User: The target is a polymerase beta nucleotidyltransferase domain-containing protein from Sporomusa.

Target sequence: MMDIHPRHEHIVKTILRRHVPDAAVYAFGSRVALTAKPHSDLDLVIVGKEEIPIHCMHLLEEAFADSDLPFRVDVLDWHVIPDDFRKHIIKCREAICTGDGSR

Starting nanobody, numbered sequentially: QVQLQESGGGSVQAGGSLRLSCVASGSIDDIFITDWYRQAPGKQRELVAGITSDGYTAYGDFVKGRFTISRDNAKNTVYLQMDSLKPEDTAVYYCAATGFGGLFGGPDYWGHGTQVTVSS

A model of the two together, with the target as the first chain:
Amino acid sequence: MMDIHPRHEHIVKTILRRHVPDAAVYAFGSRVALTAKPHSDLDLVIVGKEEIPIHCMHLLEEAFADSDLPFRVDVLDWHVIPDDFRKHIIKCREAICTGDGSR
Amino acid sequence: QVQLQESGGGSVQAGGSLRLSCVASGSIDDIFITDWYRQAPGKQRELVAGITSDGYTAYGDFVKGRFTISRDNAKNTVYLQMDSLKPEDTAVYYCAATGFGGLFGGPDYWGHGTQVTVSS
Repeated sequence: MMDIHPRHEHIVKTILRRHVPDAAVYAFGSRVALTAKPHSDLDLVIVGKEEIPIHCMHLLEEAFADSDLPFRVDVLDWHVIPDDFRKHIIKCREAICTGDGSR
Repeated sequence: QVQLQESGGGSVQAGGSLRLSCVASGSIDDIFITDWYRQAPGKQRELVAGITSDGYTAYGDFVKGRFTISRDNAKNTVYLQMDSLKPEDTAVYYCAATGFGGLFGGPDYWGHGTQVTVSS
């Protein structure tokens, strides 16, 4: 589970559904590692079947920048990041996302 | 849109082995990750292993090298080879899948589960 206010999560999901509806999206970094501060960046990886066209990534970045979110949203393409980073994201899912605080 | 069918569960003695299978059908090209989860009575469901469509794997820390996830694309099947089984591995094992278009919050599709029982 991401460390993010539900209102902000709604904004994030709305933007993602509009711009990359056919991609899987994972969070990583401090908001998944439970070390985030209120203004910490939200780091996302976008997973399409193929590399996302650069123009689409720019539009997505602009949508986040123009939003009411109180933090920066950084987006990466799964198909462009290094192999070690992919392994980290999948492993992080197991360590952080399964500890979603189901309390 | 995706159906998952587990098989291979059963009863074994401690130290034994089982191989679980998860066959996917339907819109299988939409799957990015296939996972095995398990849930013992009175415990929370936990990730056992996962494999992406491009071959990256991850395992729960409790696995400690005893289990291996693999995929046979020709058969649309994901396997979990479980070796050196212990009584604490007793649980219902679920196949689960996340598709392209999934946003946070875990798998989109779940199988019905297969019981694994390990006796001393």

Model: Every structure and binding outcome here is computed rather than measured.

User: Do Asp54Trp, Tyr56Val, Tyr59Glu and Phe100Leu together impair this nanobody's binding?

Model: Yes, predicted binding is impaired. In CDR2, Trp54 gives up a hydrogen bond to target Trp78, and Val56 loses tyrosine's bonds to target Asp83 and Arg86. Glu59 only grazes the target. In CDR3, Leu100 leaves the target's Val47–Gly48–Lys49 patch, which Trp54 now covers. No single mutation can be blamed, and the starting design remains the incumbent.

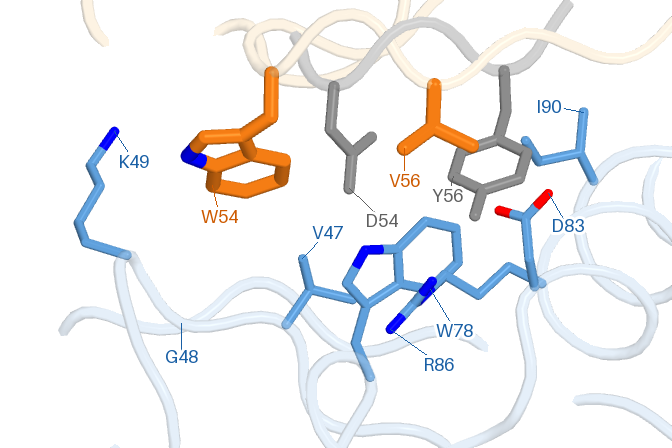
Tyr56Val and Asp54Trp near target Val47, Lys49, Trp78 and Arg86, with old side chains gray, new ones orange and target residues blue. Only one of the repeated predictions is pictured each time, with dashes for its possible hydrogen bonds; the description keeps to bonds found in a majority of the models.

User: If we make Ile33Leu and Gly102Glu, do we lose affinity?

Model: No, predicted affinity is about the same. In CDR1, Leu33 still rests on target Arg93 but loses Tyr26. Glu102 keeps glycine's hydrogen bond to target Val25, a link between backbones that needs no particular side chain. The incumbent stays.

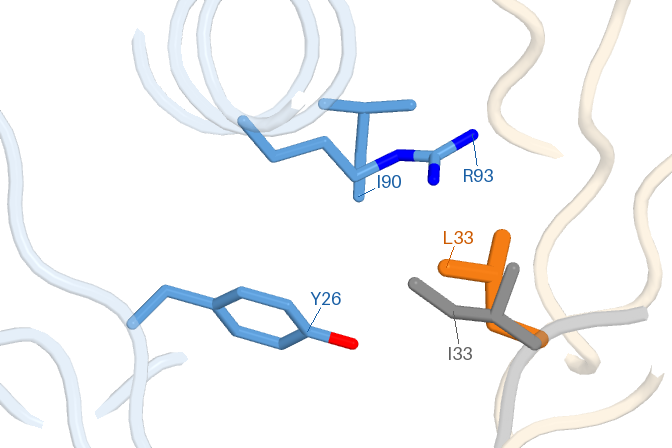
Ile33Leu beside target Tyr26, Ile90 and Arg93.

User: Following Phe32Tyr and Ile33Glu, how does the binder compare with the incumbent?

Model: It is predicted to bind worse, and both are dropped. Phe32 normally sits against target Tyr26, Val47 and Trp78, and Ile33 against Tyr26 and Arg93. Adding a hydroxyl and a charge may disturb this largely hydrophobic contact, but the variant's placement is too uncertain to tell.

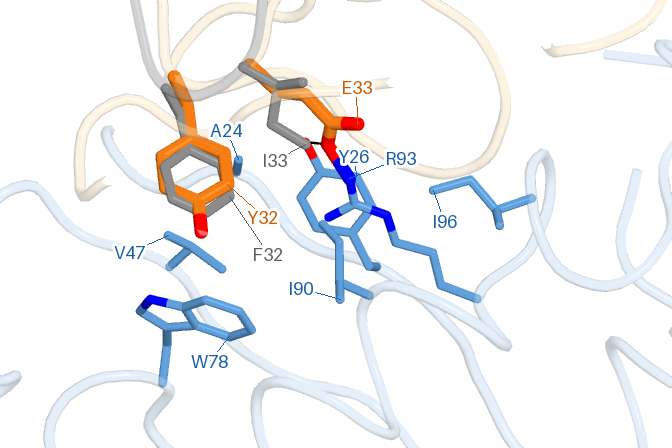
Phe32Tyr and Ile33Glu with target Tyr26, Val47, Trp78 and Arg93.

User: Is the variant with Asp30Tyr, Asp54Ile and Gly102Gln worse at binding?

Model: Yes, it is predicted to be worse, so the incumbent holds. Tyr30 and Ile54 still touch target Lys49 and Trp78, respectively, but forfeit a salt bridge and a hydrogen bond, which packing alone may not replace. Gln102 keeps its backbone bond, while neighboring Leu103 loses target Leu16 and Val25.

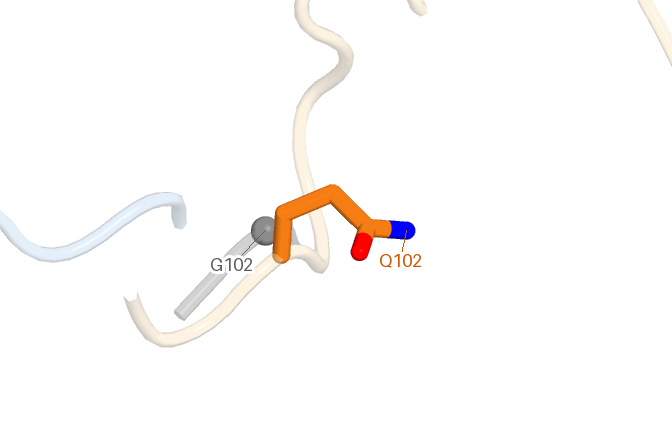
Gly102Gln, with no target residue near enough to draw.

User: Do Phe100Ile and Leu103Met impair binding?

Model: Yes, modelled binding is impaired, and neither is kept. Ile100 holds only target Lys49, losing Val47 and Gly48. Met103 still lies along the target helix at Lys13, Leu16 and Arg17, but both it and binder Phe104 lose target Val25. The replacements are hydrophobic too, so shape probably matters.

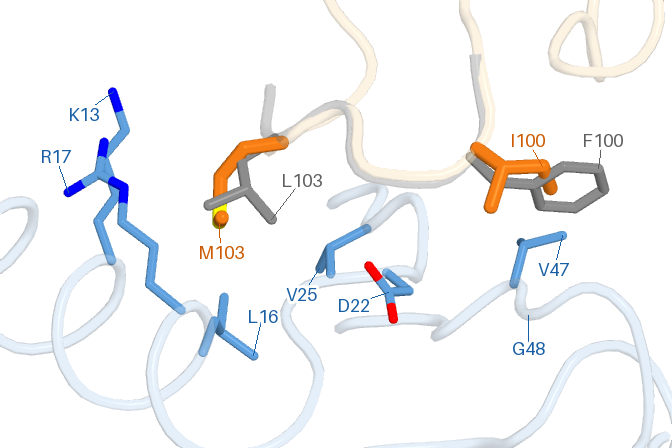
Leu103Met and Phe100Ile with target Lys13, Leu16, Val25 and Val47.

User: If we make Gly50Lys, Tyr56Arg and Gly101Ser, does affinity drop?

Model: Yes, predicted affinity falls sharply, and the incumbent stays. No reliable complex emerges, so explanations are tentative. Lys50 and Arg56 would bring positive charge near target Arg93, Arg86 and Lys87. Serine might also strain the loop where Gly101 bonds to the backbone of target Ala23.

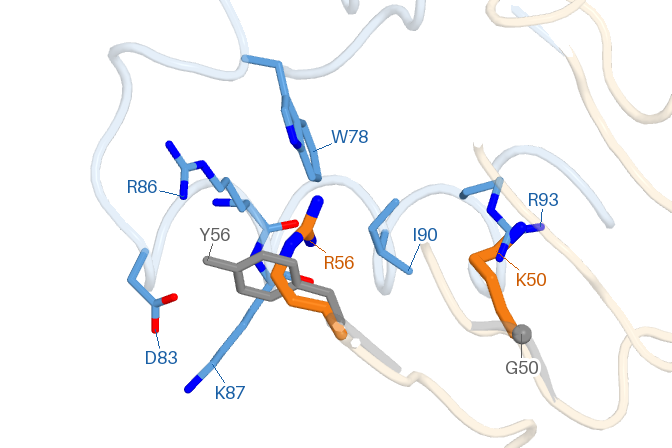
Tyr56Arg and Gly50Lys, overlaid on the incumbent's pose, near target Arg86, Lys87 and Arg93.

User: Following Asp54Asn, Gly99Trp, Phe100Tyr and Gly102Ala, how does binding compare?

Model: It is predicted to be far worse, and the set is discarded. Gly99 only brushes target Ala24, but tryptophan's bulk there could disrupt the stretch of CDR3 that pairs with the target backbone. Without a dependable structure, that cannot be separated from the other mutations.

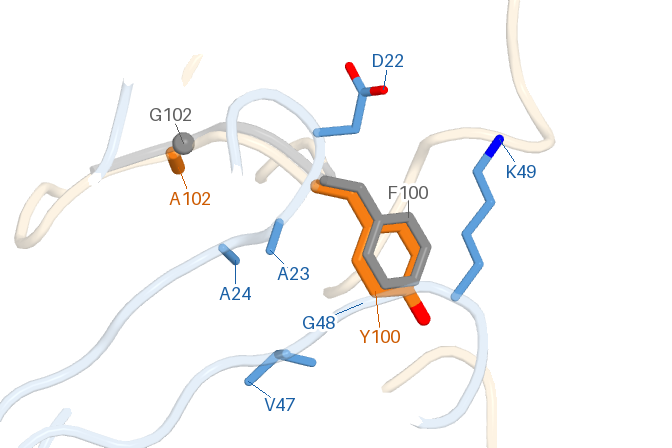
Phe100Tyr and Gly102Ala near target Ala23, Ala24, Val47 and Lys49.

User: Is the Phe100Met, Leu103Ala variant a worse binder than the incumbent?

Model: Yes, the prediction is worse, so it is set aside. Met100 preserves phenylalanine's contacts, but Ala103 is too short to reach the target helix. Binder Gly101 and Gly102 also lose their backbone bonds to target Ala23 and Val25, suggesting that a larger side chain at 103 steadies the loop.

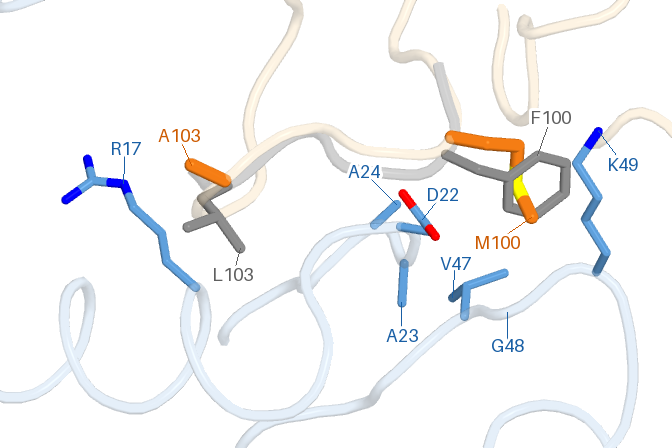
Phe100Met and Leu103Ala with target Arg17, Ala23, Val47 and Lys49.

User: Do Tyr56Val and Phe100Tyr impair binding?

Model: No, they improve predicted binding, and this variant becomes the incumbent. Tyr100 keeps an aromatic ring on target Val47, Gly48 and Lys49. Val56 sheds tyrosine's hydrogen bonds but packs against target Trp78, Arg86 and Lys87. Binder Ile33, Thr52 and Phe104 gain target Ile90, Trp78 and Tyr26, respectively. The overall fit may be closer, though neither mutation can take sole credit.

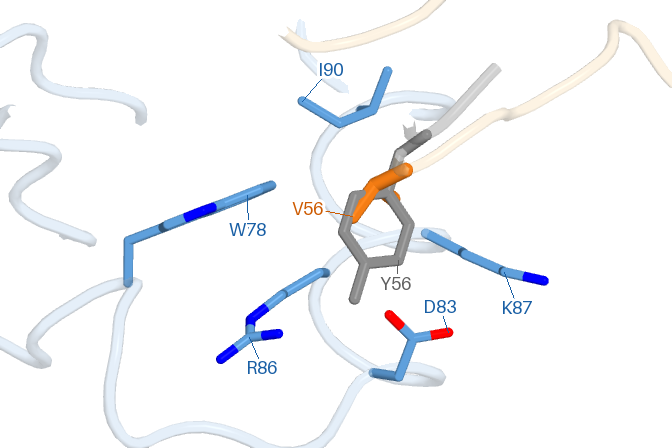
Tyr56Val among target Trp78, Asp83, Arg86 and Lys87.

User: If we make Ile33Asp, Gly99Val, Tyr100Ala and Leu103Ile, do we lose affinity?

Model: Yes, expected affinity falls steeply, and none is adopted. The binder cannot be placed with confidence. Plausibly, Asp33 is a poor substitute against target Ile90, Ala100 leaves the patch around target Val47 bare, or Val99 crowds the loop. The effect of Ile103 on the helix contact is unknown here.

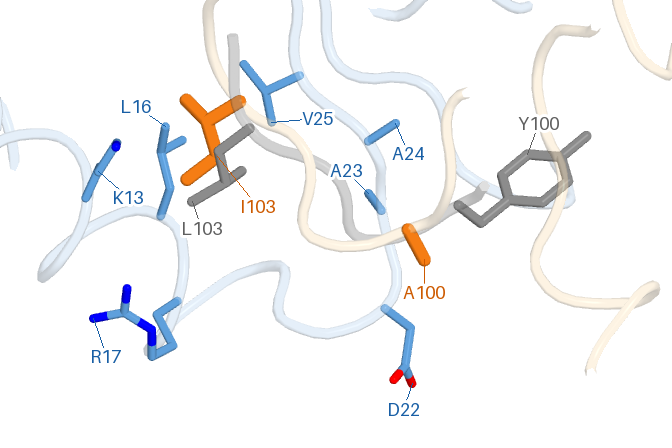
Leu103Ile and Tyr100Ala with target Lys13, Leu16, Ala24 and Val25.

User: Following Val56Asp and Thr57Gln, how does the binder compare?

Model: Its predicted binding is worse, so the incumbent stands. Asp56 forms a salt bridge with target Arg86, but sits near the like charge of Asp83 and gives up packing on Trp78 and Lys87. Binder Asp54 loses its hydrogen bond, and Gln57 only skims the target. These costs seem to outweigh the new bridge.

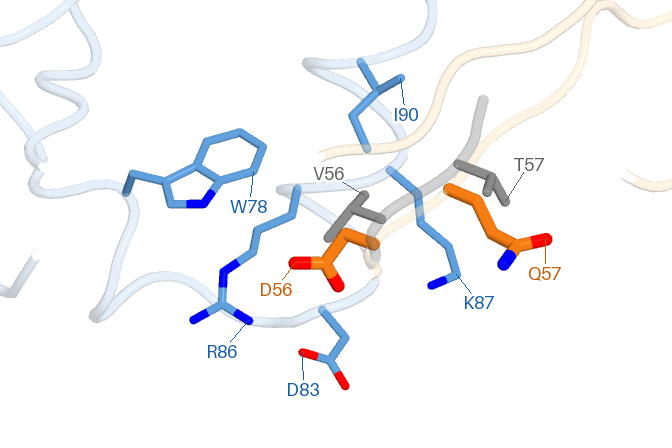
Val56Asp and Thr57Gln near target Trp78, Asp83, Arg86 and Lys87.

User: Is the Tyr59Leu, Tyr100Asn variant worse at binding?

Model: Yes, far worse in the prediction, and it is dropped. Position 59 only grazes target Lys91 either way, so the small, polar Asn100 is the likelier cause. It abandons the ring's packing, and binder Asp30, Gly101 and Phe104 lose their links to target Lys49, Ala23 and Val25, respectively.

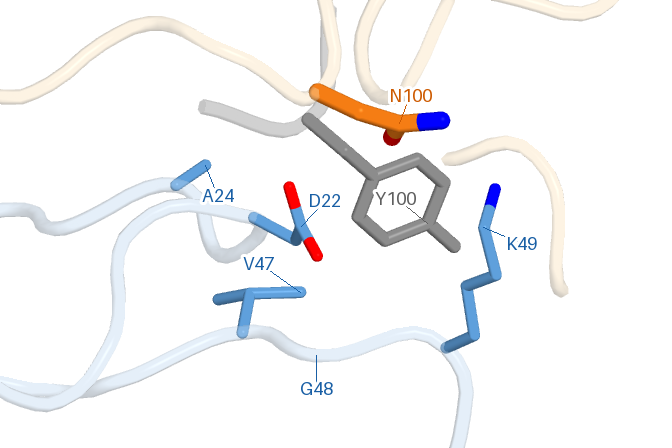
Tyr100Asn beside target Asp22, Ala24, Val47 and Lys49.

User: Do Thr57Asp and Tyr100Leu impair binding?

Model: Yes, computed binding is impaired, and the incumbent remains. Asp57 gains a salt bridge and a backbone hydrogen bond with target Lys87. Leu100, however, leaves the ring's patch for a backbone bond with target Ala24. Binder Asp30 and Gly101 again lose their partners, suggesting that the ring helps position its surroundings.

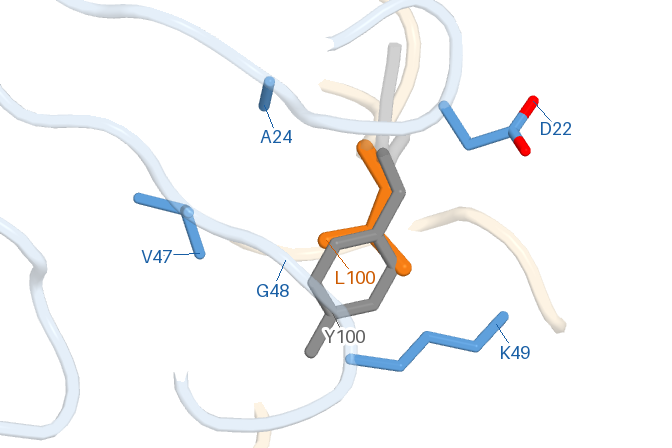
Tyr100Leu beside target Ala24, Val47, Gly48 and Lys49.

User: If we make Ile28Thr, Val56Tyr, Thr98Val and Gly102Ala, do we lose affinity?

Model: No, we gain predicted affinity, and all four pass into the new incumbent. Tyr56 restores hydrogen bonds to target Asp83 and Arg86, while Ala102 keeps the backbone bond to target Val25. Thr28 has no lasting contact, and Val98 only brushes target Tyr26. The restored bonds may help, but binder Ile33 and Thr52 lose their recently gained contacts, and the source of the improvement is unresolved.

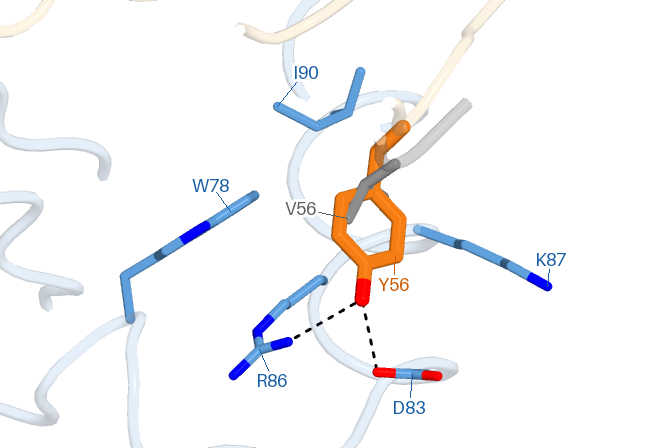
Val56Tyr among target Trp78, Asp83, Arg86 and Lys87.

User: Following Asp35Lys, Thr52Lys, Phe104Leu and Asp108Glu, how does binding compare?

Model: It is predicted to be much worse, with no trustworthy pose, and the incumbent is retained. Lys35 would turn a salt bridge with target Arg93 into repulsion, and Lys52 would put charge against target Ile90. Leu104 may underfill the pocket that phenylalanine occupies between target Met2, Val12, Leu16, Val25 and Leu44. Asp108 is peripheral, so its mutation seems less suspect.

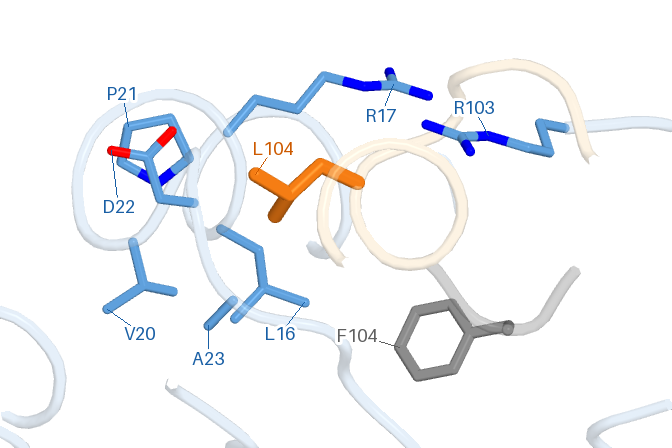
Phe104Leu, overlaid on the incumbent's pose, with target Leu16, Arg17, Val20 and Ala23.

User: Is the variant with Ala58Leu, Tyr100Asp and Phe104Ala worse at binding?

Model: Yes, it is predicted to be far worse and is discarded. Both CDR3 rings are gone, which probably empties the hydrophobic pocket and uncovers the patch around target Val47. Leu58 might also crowd target Ile90. The modelled arrangement is too doubtful to divide the blame.

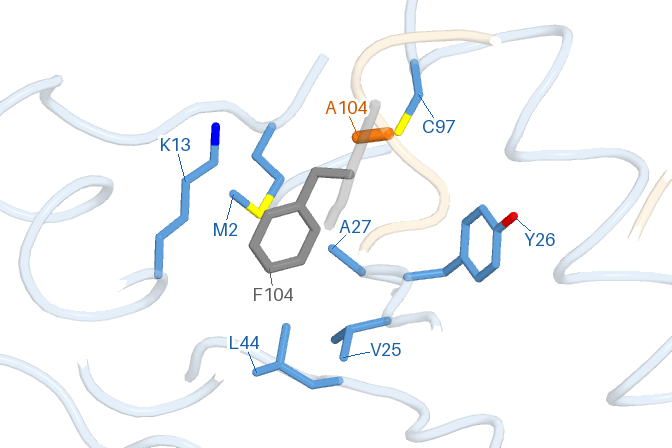
Phe104Ala, overlaid on the incumbent's pose, with target Met2, Val25, Tyr26 and Leu44.

User: Do Tyr56Val, Ala102Ser and Leu103Ile impair binding?

Model: No, predicted binding improves, making this the incumbent. Val56 again loses the hydrogen bonds, while binder Thr52 gains target Trp78 and Phe32 gains Ile90. Ser102 keeps the backbone bond. Ile103 holds target Lys13, Leu16 and Val25 but releases Arg17, and binder Phe104 trades target Leu16 for Glu9. The contacts do not clearly explain the gain, and swaps in both directions at 56 have now accompanied improvements.

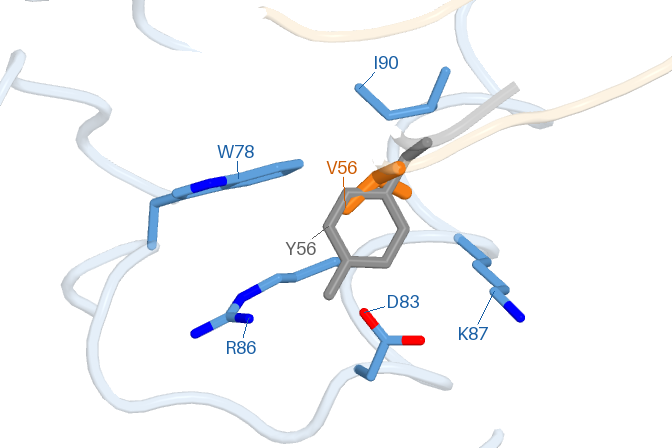
Tyr56Val with target Trp78, Arg86, Lys87 and Ile90.

User: Which design is best overall?

Model: This incumbent, which is predicted to bind far better than the start, with a confidently modelled interface. It carries Ile28Thr, Tyr56Val, Thr98Val, Phe100Tyr, Gly102Ser and Leu103Ile.

Final sequence: QVQLQESGGGSVQAGGSLRLSCVASGSTDDIFITDWYRQAPGKQRELVAGITSDGVTAYGDFVKGRFTISRDNAKNTVYLQMDSLKPEDTAVYYCAAVGYGSIFGGPDYWGHGTQVTVSS

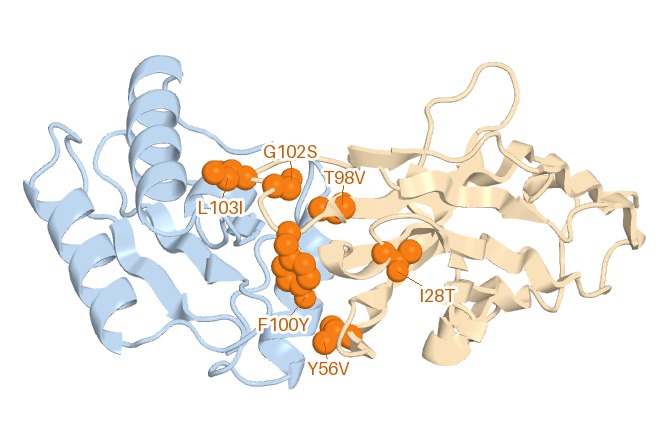
The final complex, with the target pale blue, the binder pale orange and side chains that differ from the start as orange spheres.

User: What does this target want from a binder?

Model: In CDR3, the predictions favor an aromatic ring at 100 against target Val47, Gly48 and Lys49, leucine or isoleucine at 103 along the helix, and phenylalanine at 104 in the hydrophobic pocket. Between them, Gly101 and residue 102 bond to the backbone of target Ala23 and Val25, with glycine, alanine or serine at 102 all appearing in incumbents.

Elsewhere, they favor hydrophobic residues at 32 and 33 near target Tyr26, small Thr52 and Ala58 against target Ile90, and valine or tyrosine at 56 against target Trp78, Arg86 and Lys87. Binder Asp30, Asp35 and Asp61 pair with target Lys49, Arg93 and Lys91, respectively, and Asp54 hydrogen-bonds to target Trp78.

They disfavor losing either CDR3 ring, shrinking 103, enlarging Gly99, placing charge at 33 or 56, and adding positive charge opposite the target's arginines and lysines. Since mutations always come in groups, these are inferences about each position.